Edits to a minibinder against a DUF2007 domain-containing protein

The target was a DUF2007 domain-containing protein from Alphaproteobacteria.

Target sequence: MVELVSTDDPVLLSWLMAQLADAEIGAVVFDSHTTALLPGTLGLIQSRVMVGDDDLDAARRILAQAGATP

Starting binder sequence: MSDKEKLLETFKILRKLRKELKEAAKEAEENPEEYKEVLEELEEEIEEEYEKAKEIDVDESQQKIKETFLSYFRKLQDSIEKAKAEVKELLEQ

Computed backbone of the complex, before any changes:
């Protein structure tokens, strides 16, 4: 599997995962989000979206529809 | 526009509005009067785009992503309401 994108934008992540699923592209998300969102601290979600090597070109064309990268 | 094209446009607008709020917040300490004005402009734009997004008809396969986008609009509205209250209180000191 290879990294398609790394982003902290939850709107992009939500949209992208929906588009990949619709195109039947398997994707795995690796993130560094802390599960403890404490008062006065906002958890940052930096998510790495991973796709199969054979799907990378198709996944990149989908990501390009979003316009500028994160 | 098809419903997929309308949702893509909504997605791009949401990202634009989120980025504009983040950029405005960087100037809050140095230019609180300008920040307050930007917040008021963003509030109006977010409300307008939120109402447009609610009117998008989508099939069942896209209802979940539409509701996700609507929830992000509401989060932006909440963030702006909090930011407006904070800057108003700061300026009154």
């Amino acid at each position: 599997m290879v990294e398609l994108v790394s982003t902290d934008d939850p709107v992009l992540l939500s949209w992208l995962m929906a588009q990949l699923a619709d195109a039947e592209i398997g994707a795995v998300v690796f993130d560094s989000h802390t599960t403890a969102l404490l008062p006065g601290t906002l958890g940052l979600i930096q998510s790495r979206v991973m796709v199969g090597d054979d799907d990378l070109d198709a996944a990149r064309r989908i990501l390009a529809q979003a316009g500028a990268t994160p | 526009m098809s419903d997929k094209e309308k949702l893509l446009e909504t997605f791009k607008i949401l990202r634009k509005l989120r980025k504009e709020l983040k950029e405005a917040a960087k100037e809050a300490e140095e230019n609180p009067e300008e920040y307050k004005e930007v917040l008021e402009e963003l509030e109006e734009e977010i409300e307008e785009e939120y109402e447009k997004a609610k009117e998008i008809d989508v099939d069942e396969s896209q209802q979940k992503i539409k509701e996700t986008f609507l929830s992000y609009f509401r989060k932006l509205q909440d963030s702006i309401e909090k930011a407006k209250a904070e800057v108003k209180e700061l300026l009154e000191q």

Every structure and effect described here comes from computational prediction, not from measurement.

The first mutant, F11Y, had lower predicted affinity than the starting design. The edit added a hydroxyl to an aromatic ring in the binder's first helix, making its tip more polar. Neither the starting design nor the mutant could be placed on the target with confidence, so there were no reliable contacts to explain the difference. The phenylalanine was kept.

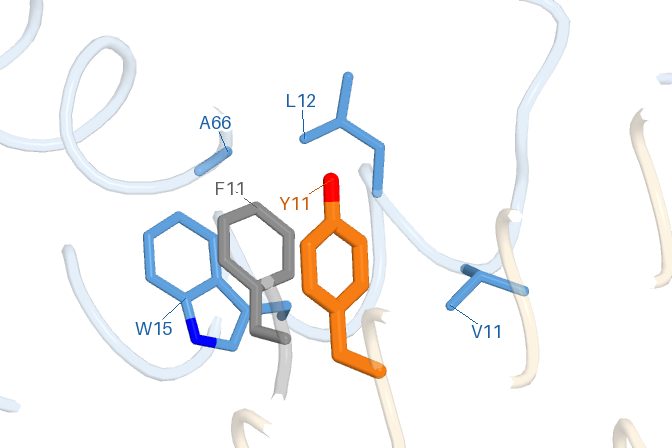
The F11Y edit is shown with target V11, L12, W15 and A66, with the old side chain in gray, the new one in orange and the target's residues in blue. Each close-up shows one of several predicted models, with close polar atoms joined by dashes; the text goes by what most predictions agree on, which may be fewer bonds.

With K12T/R15I, predicted affinity was also lower than at the start. These edits took two long, positively charged side chains off the first helix and put in shorter, β-branched ones, which generally suit a helix less well. The binding mode was again uncertain, and the loss could not be assigned to either edit or to any contact. Both were dropped.

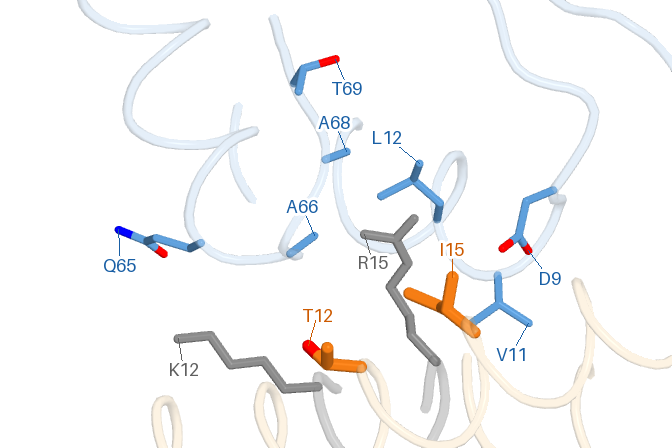
The K12T/R15I edits are shown with target D9, V11, L12, Q65 and A66.

L14M/F69Y lowered predicted affinity relative to the starting design. It exchanged a branched leucine in the first helix for a more flexible methionine and added a hydroxyl to a ring in the third helix. Even these conservative changes were unfavorable as a pair, though without a dependable model of the complex the reason stayed unknown. The starting sequence remained the best design so far.

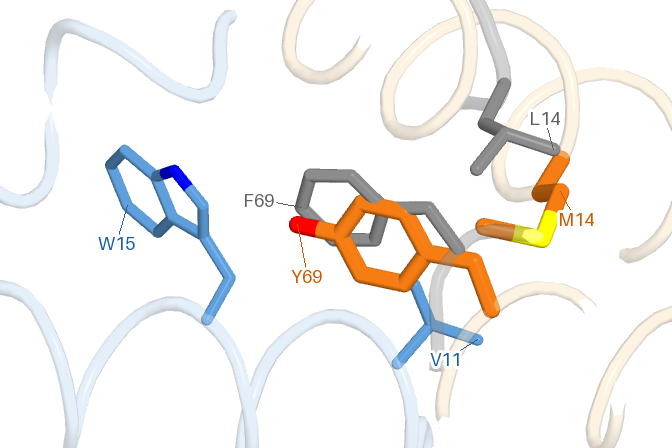
The L14M/F69Y edits are shown with target V11 and W15.

K4R left predicted affinity about the same. Arginine preserved the positive charge near the beginning of the first helix while spreading it over a broader group. The binder still had no well-defined position on the target, so the result said little about what this residue might touch, and the edit was not carried forward.

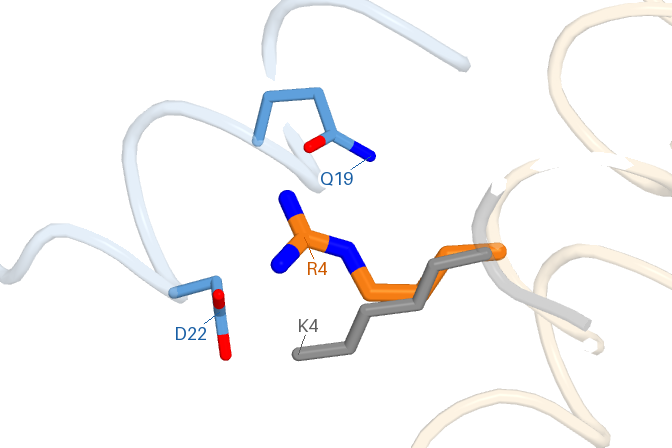
The K4R edit is shown with target Q19 and D22.

F11Y/R15I came out lower in predicted affinity than the starting design. F11Y had already been unfavorable alone, and adding the isoleucine did not rescue it. Both mutants containing R15I had now lost ground, but each carried another edit, so the cost of removing the arginine was never isolated. Here too the placement was too uncertain to interpret, and the starting design stood.

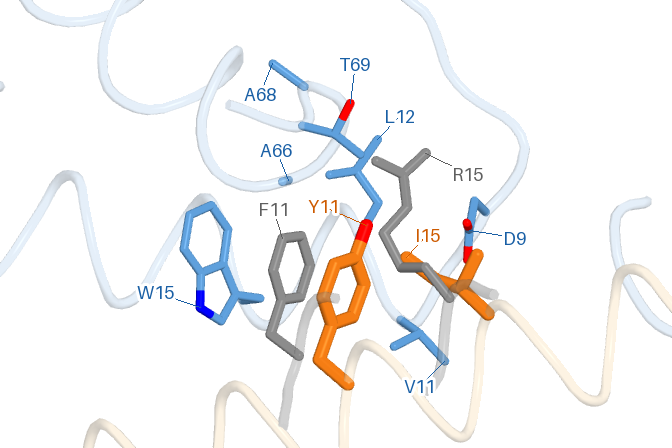
The F11Y/R15I edits are shown with target D9, V11, L12, W15 and A66.

For I65L, predicted affinity was higher, and the mutant became the best design so far. The binder now settled into a credible position, with L65 in its third helix lying against S14, W15 and A18 on a target helix. Leucine and isoleucine are the same size, but leucine branches one carbon farther from the backbone and is more comfortable in a helix. Either its shape or its helical preference may have helped it fit beside the target's tryptophan, although there were no trustworthy isoleucine contacts to compare.

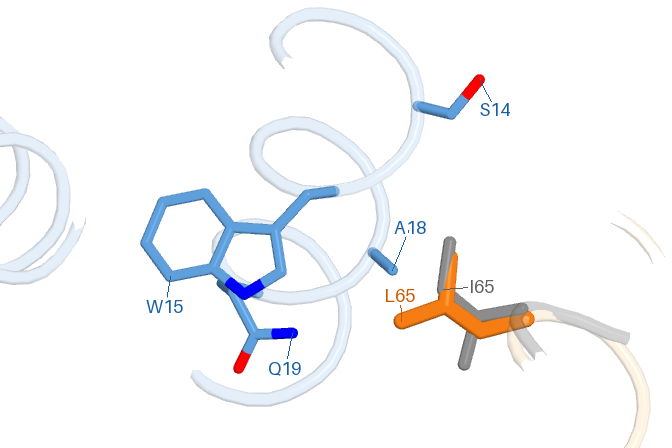
The I65L edit is shown with target S14, W15, A18 and Q19.

L21Y raised predicted affinity over the I65L design and was carried forward with it. The leucine at this position in the binder's first helix had made no consistent contact with the target, whereas the longer tyrosine reached P39 on a target strand. Aromatic rings stack well against proline, and the gain probably came from adding this contact at a site away from the target helix that L65 touched.

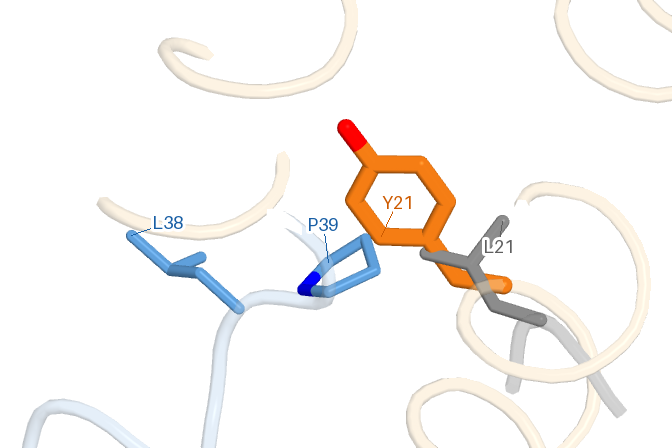
The L21Y edit is shown with target L38 and P39.

Predicted affinity was much lower for K4R/Y72L than for the best design so far. Binder K4 had formed a salt bridge with target D22, and the arginine held no lasting contact in its place. Binder Y72, in the third helix, had hydrogen bonded to target S14 and the backbone of P10 while packing against P10, V11, S14 and L37. Leucine, with no polar group on its side chain, kept only the packing on P10 and V11. Binder L65 also lost touch with target S14.

The two lost hydrogen bonds were a plausible cause, but the salt bridge disappeared at the same time. The earlier neutral result for K4R came from a binder with no settled position and could not clear that edit here. Neither edit was kept.

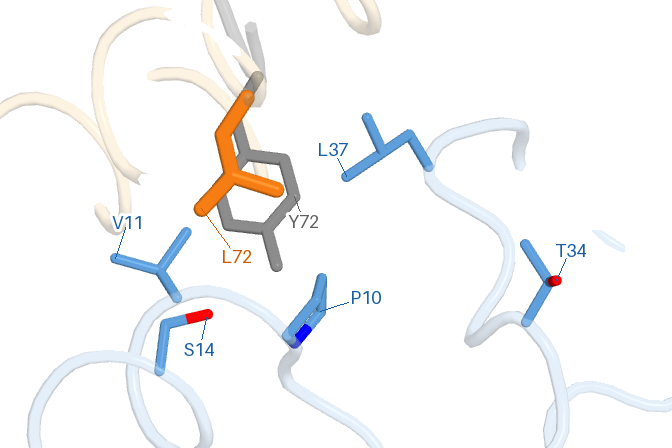
The Y72L edit is shown with target P10, V11, S14 and L37.

K12S gave lower predicted affinity than the best design so far. The binder's lysine had only grazed target Q65 and A66, and the short serine made no regular contact at all. So marginal a contact did not explain the result well. The lysine's charge may have been useful against an acidic target, or serine may have weakened the first helix. K12 was retained.

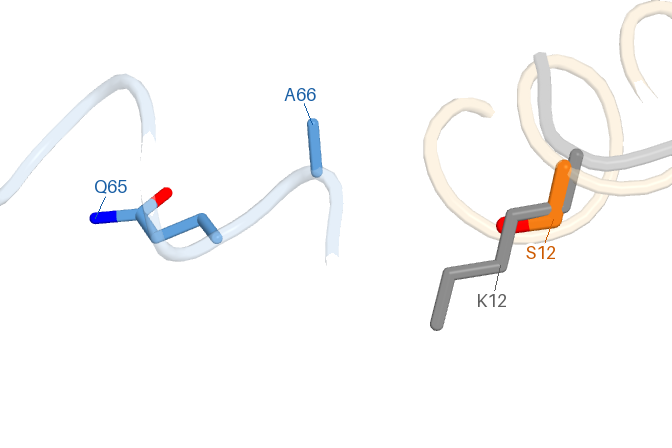
The K12S edit is shown with target Q65 and A66.

The L8F/Y72H mutant had higher predicted affinity and took over as the best design so far. In the first helix, L8 had touched only target W15, while the larger phenylalanine kept that contact and extended to target Q65 and A66. At binder position 72, histidine preserved the hydrogen bonds to target S14 and the P10 backbone, along with the packing on P10 and V11. It gave up the tyrosine's packing on S14 and L37, and binder L65 lost its contacts with target S14 and W15.

The wider reach of F8 may have outweighed those losses, but the edits were not tried separately. The comparison with leucine at position 72 was suggestive: both replacements packed on the same two target residues, yet only histidine kept the hydrogen bonds. That pointed to polar contacts mattering more there than the full bulk of tyrosine.

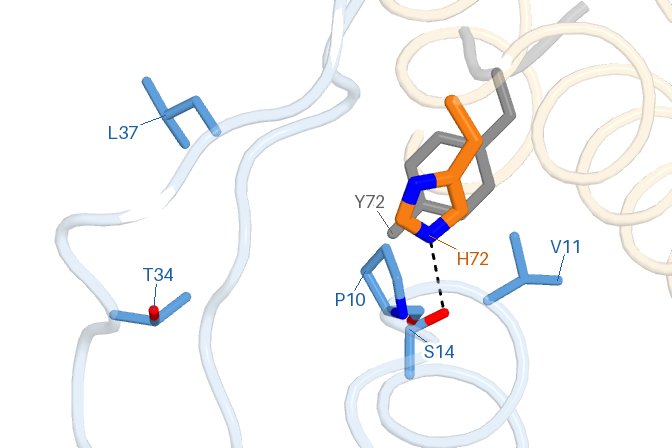
The Y72H edit is shown with target P10, V11, S14 and L37.

L14Q sharply lowered predicted affinity against the best design so far and was discarded. Binder residue 14 lay against target V11 both before and after the edit, so the contacts alone did not account for the drop. The chemistry offered a likely reason. Leucine gave the valine a nonpolar partner, whereas glutamine brought an amide that is costly to bury unless it finds hydrogen bonds. It may also have disturbed the packing between the binder's own helices.

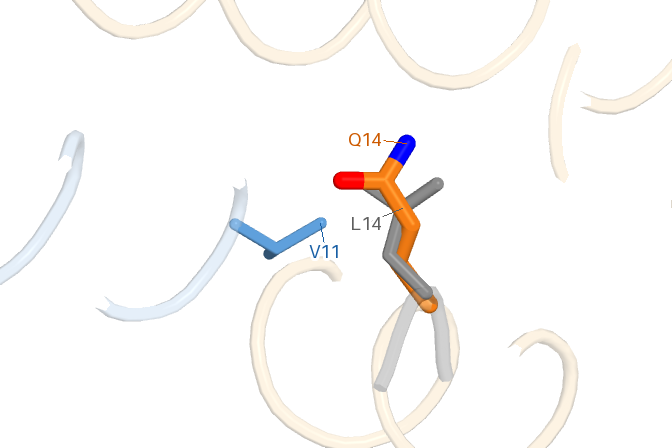
The L14Q edit is shown with target V11.

With L14F/Y21A, predicted affinity was far lower, and the complex could no longer be modelled with confidence. In the best design so far, binder L14 sat against target V11, and binder Y21 had come to pack on target G40 and L42 and to hydrogen bond to the G40 backbone. Alanine could supply neither the reach nor the hydroxyl of that tyrosine, and phenylalanine may have been too bulky beside V11. Either edit could have been responsible, and both original residues stayed.

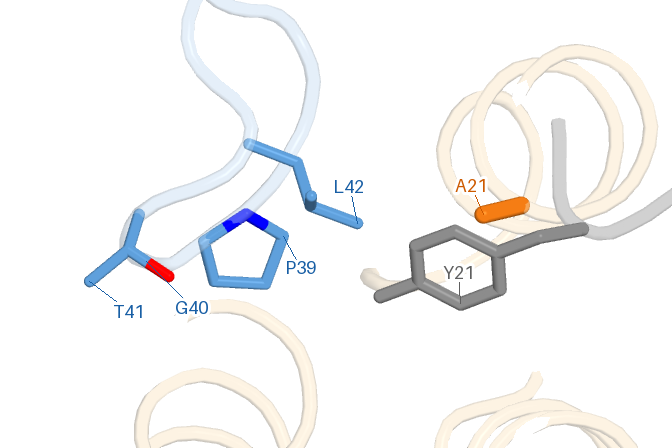
The Y21A edit is shown with target P39, G40, T41 and L42.

F11W/Y35W likewise had much lower predicted affinity than the best design so far, and its binding mode became uncertain. Binder F11 had been nestled among target V11, L12, W15 and A66, a nonpolar patch where the larger indole may not have fitted. Binder Y35, in the second helix, had only brushed target G40. Position 11 was therefore the more obvious suspect, particularly as tyrosine had also been unfavorable there, but an effect of W35 on the binder's fold could not be excluded. The pair was dropped.

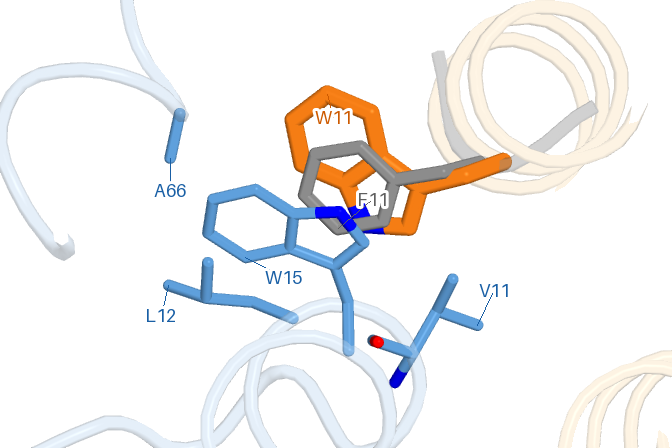
The F11W edit is shown with target V11, L12, W15 and A66.

E86D made no appreciable difference to predicted affinity. The glutamate, late in the binder's third helix, had been at the very edge of contact with target P39 and G40. Aspartate, with the same charge but one carbon fewer, did not reliably reach them, and binder F8 also lost its contact with target Q65. These peripheral contacts apparently contributed little in this design. The best design so far kept E86.

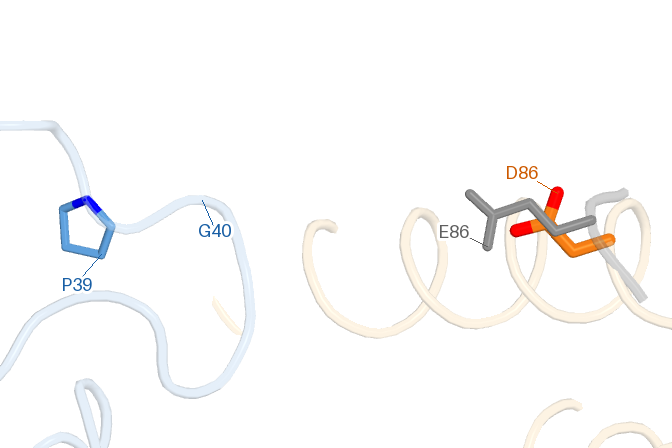
The E86D edit is shown with target P39 and G40.

Predicted affinity was much higher for K22I/K75T, which became the best design so far. In the first helix, K22 had formed a salt bridge with target D8, and isoleucine traded that for packing against target L38. In the third helix, K75 had made no persistent contact, and threonine only just reached target L42. Other binder residues gained contacts too: Y21 hydrogen bonded to the backbone of target P39, and S79 hydrogen bonded to the backbone of G40 and packed against L42.

Replacing two long, charged side chains with compact ones may have let both helices sit more snugly on this largely nonpolar stretch of the target. An exposed salt bridge competes with water and can be worth less than well-matched packing, which would fit this result. How the gain divided between the two edits was not established.

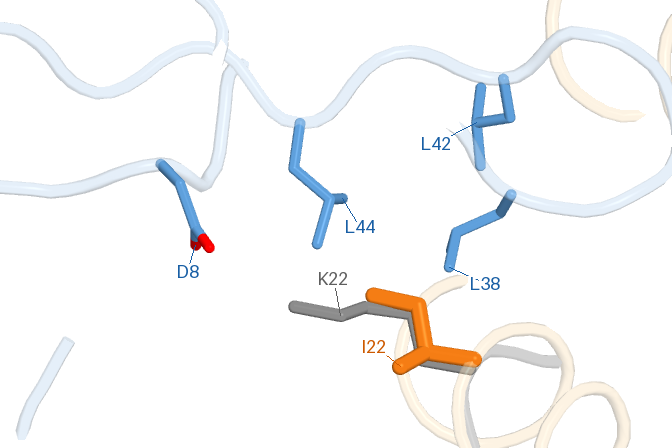
The K22I edit is shown with target D8, L38, L42 and L44.

R18H/T75I brought predicted affinity far lower than that of the best design so far. Binder R18 had formed a salt bridge with target D8, hydrogen bonded to its backbone and packed along D9 and P10. Histidine, shorter and mostly uncharged at neutral pH, kept only the contact with P10. Binder I75 lost even the threonine's light touch on target L42. The effects spread along the interface, with binder A25, L65 and S79 losing their packing on target P39, A18 and L42, respectively.

Losing the arginine's hold on D8 seemed the likeliest cause, especially with the K22 salt bridge already gone, though the isoleucine may have contributed. Neither edit was kept.

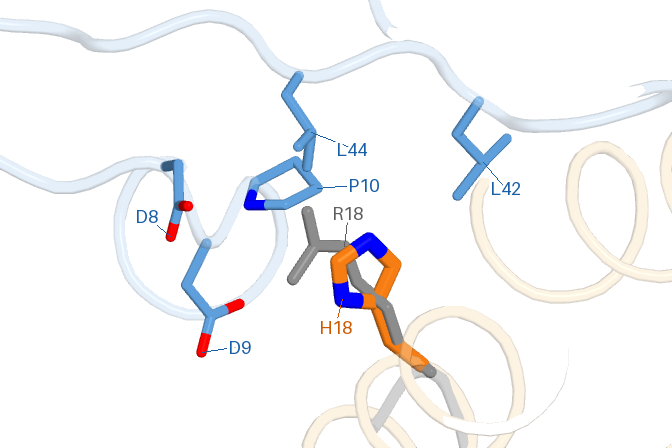
The R18H edit is shown with target D8, D9, P10, L42 and L44.

The best design overall was the K22I/K75T mutant, which carried L8F/L21Y/K22I/I65L/Y72H/K75T relative to the start. Its predicted affinity was far higher than that of the starting design, and its interface was modelled with confidence.

Final binder sequence: MSDKEKLFETFKILRKLRKEYIEAAKEAEENPEEYKEVLEELEEEIEEEYEKAKEIDVDESQQKLKETFLSHFRTLQDSIEKAKAEVKELLEQ

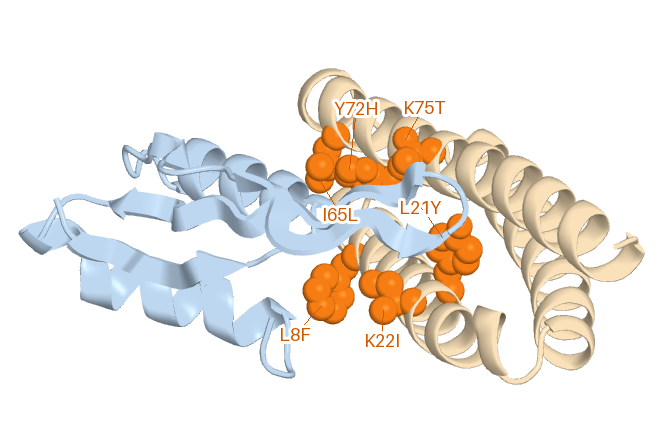
The whole final complex is shown with the target in pale blue, the binder in pale orange and the side chains that differ from the start as orange spheres.

The predictions favored a binder that covered the target's V11, L12 and W15 with nonpolar side chains of the right size. In the final model, binder F11 touched all three, L14 met V11, and F8, L65 and F69 gathered around W15. The target's acidic loop was matched by arginines, with binder R15 paired to D9 and R18 to D8. Binder position 72 appeared to need a side chain able to hydrogen bond to target S14 and the P10 backbone, as histidine and tyrosine did. Along target L38 to L42, the favored combination was packing and backbone hydrogen bonds: binder I22 on L38, A25 and A83 on P39, Y21 bonded to P39, and S79 and E86 bonded to G40, with threonine at position 75.

On single edits, the predictions argued against tyrosine at binder position 11, serine at 12 and, most strongly, glutamine at 14. With less certainty, because the edits came in pairs, they also argued against larger rings at 11 or 14, replacing the arginines at 15 or 18, trimming Y21 to alanine and putting a purely nonpolar side chain at 72.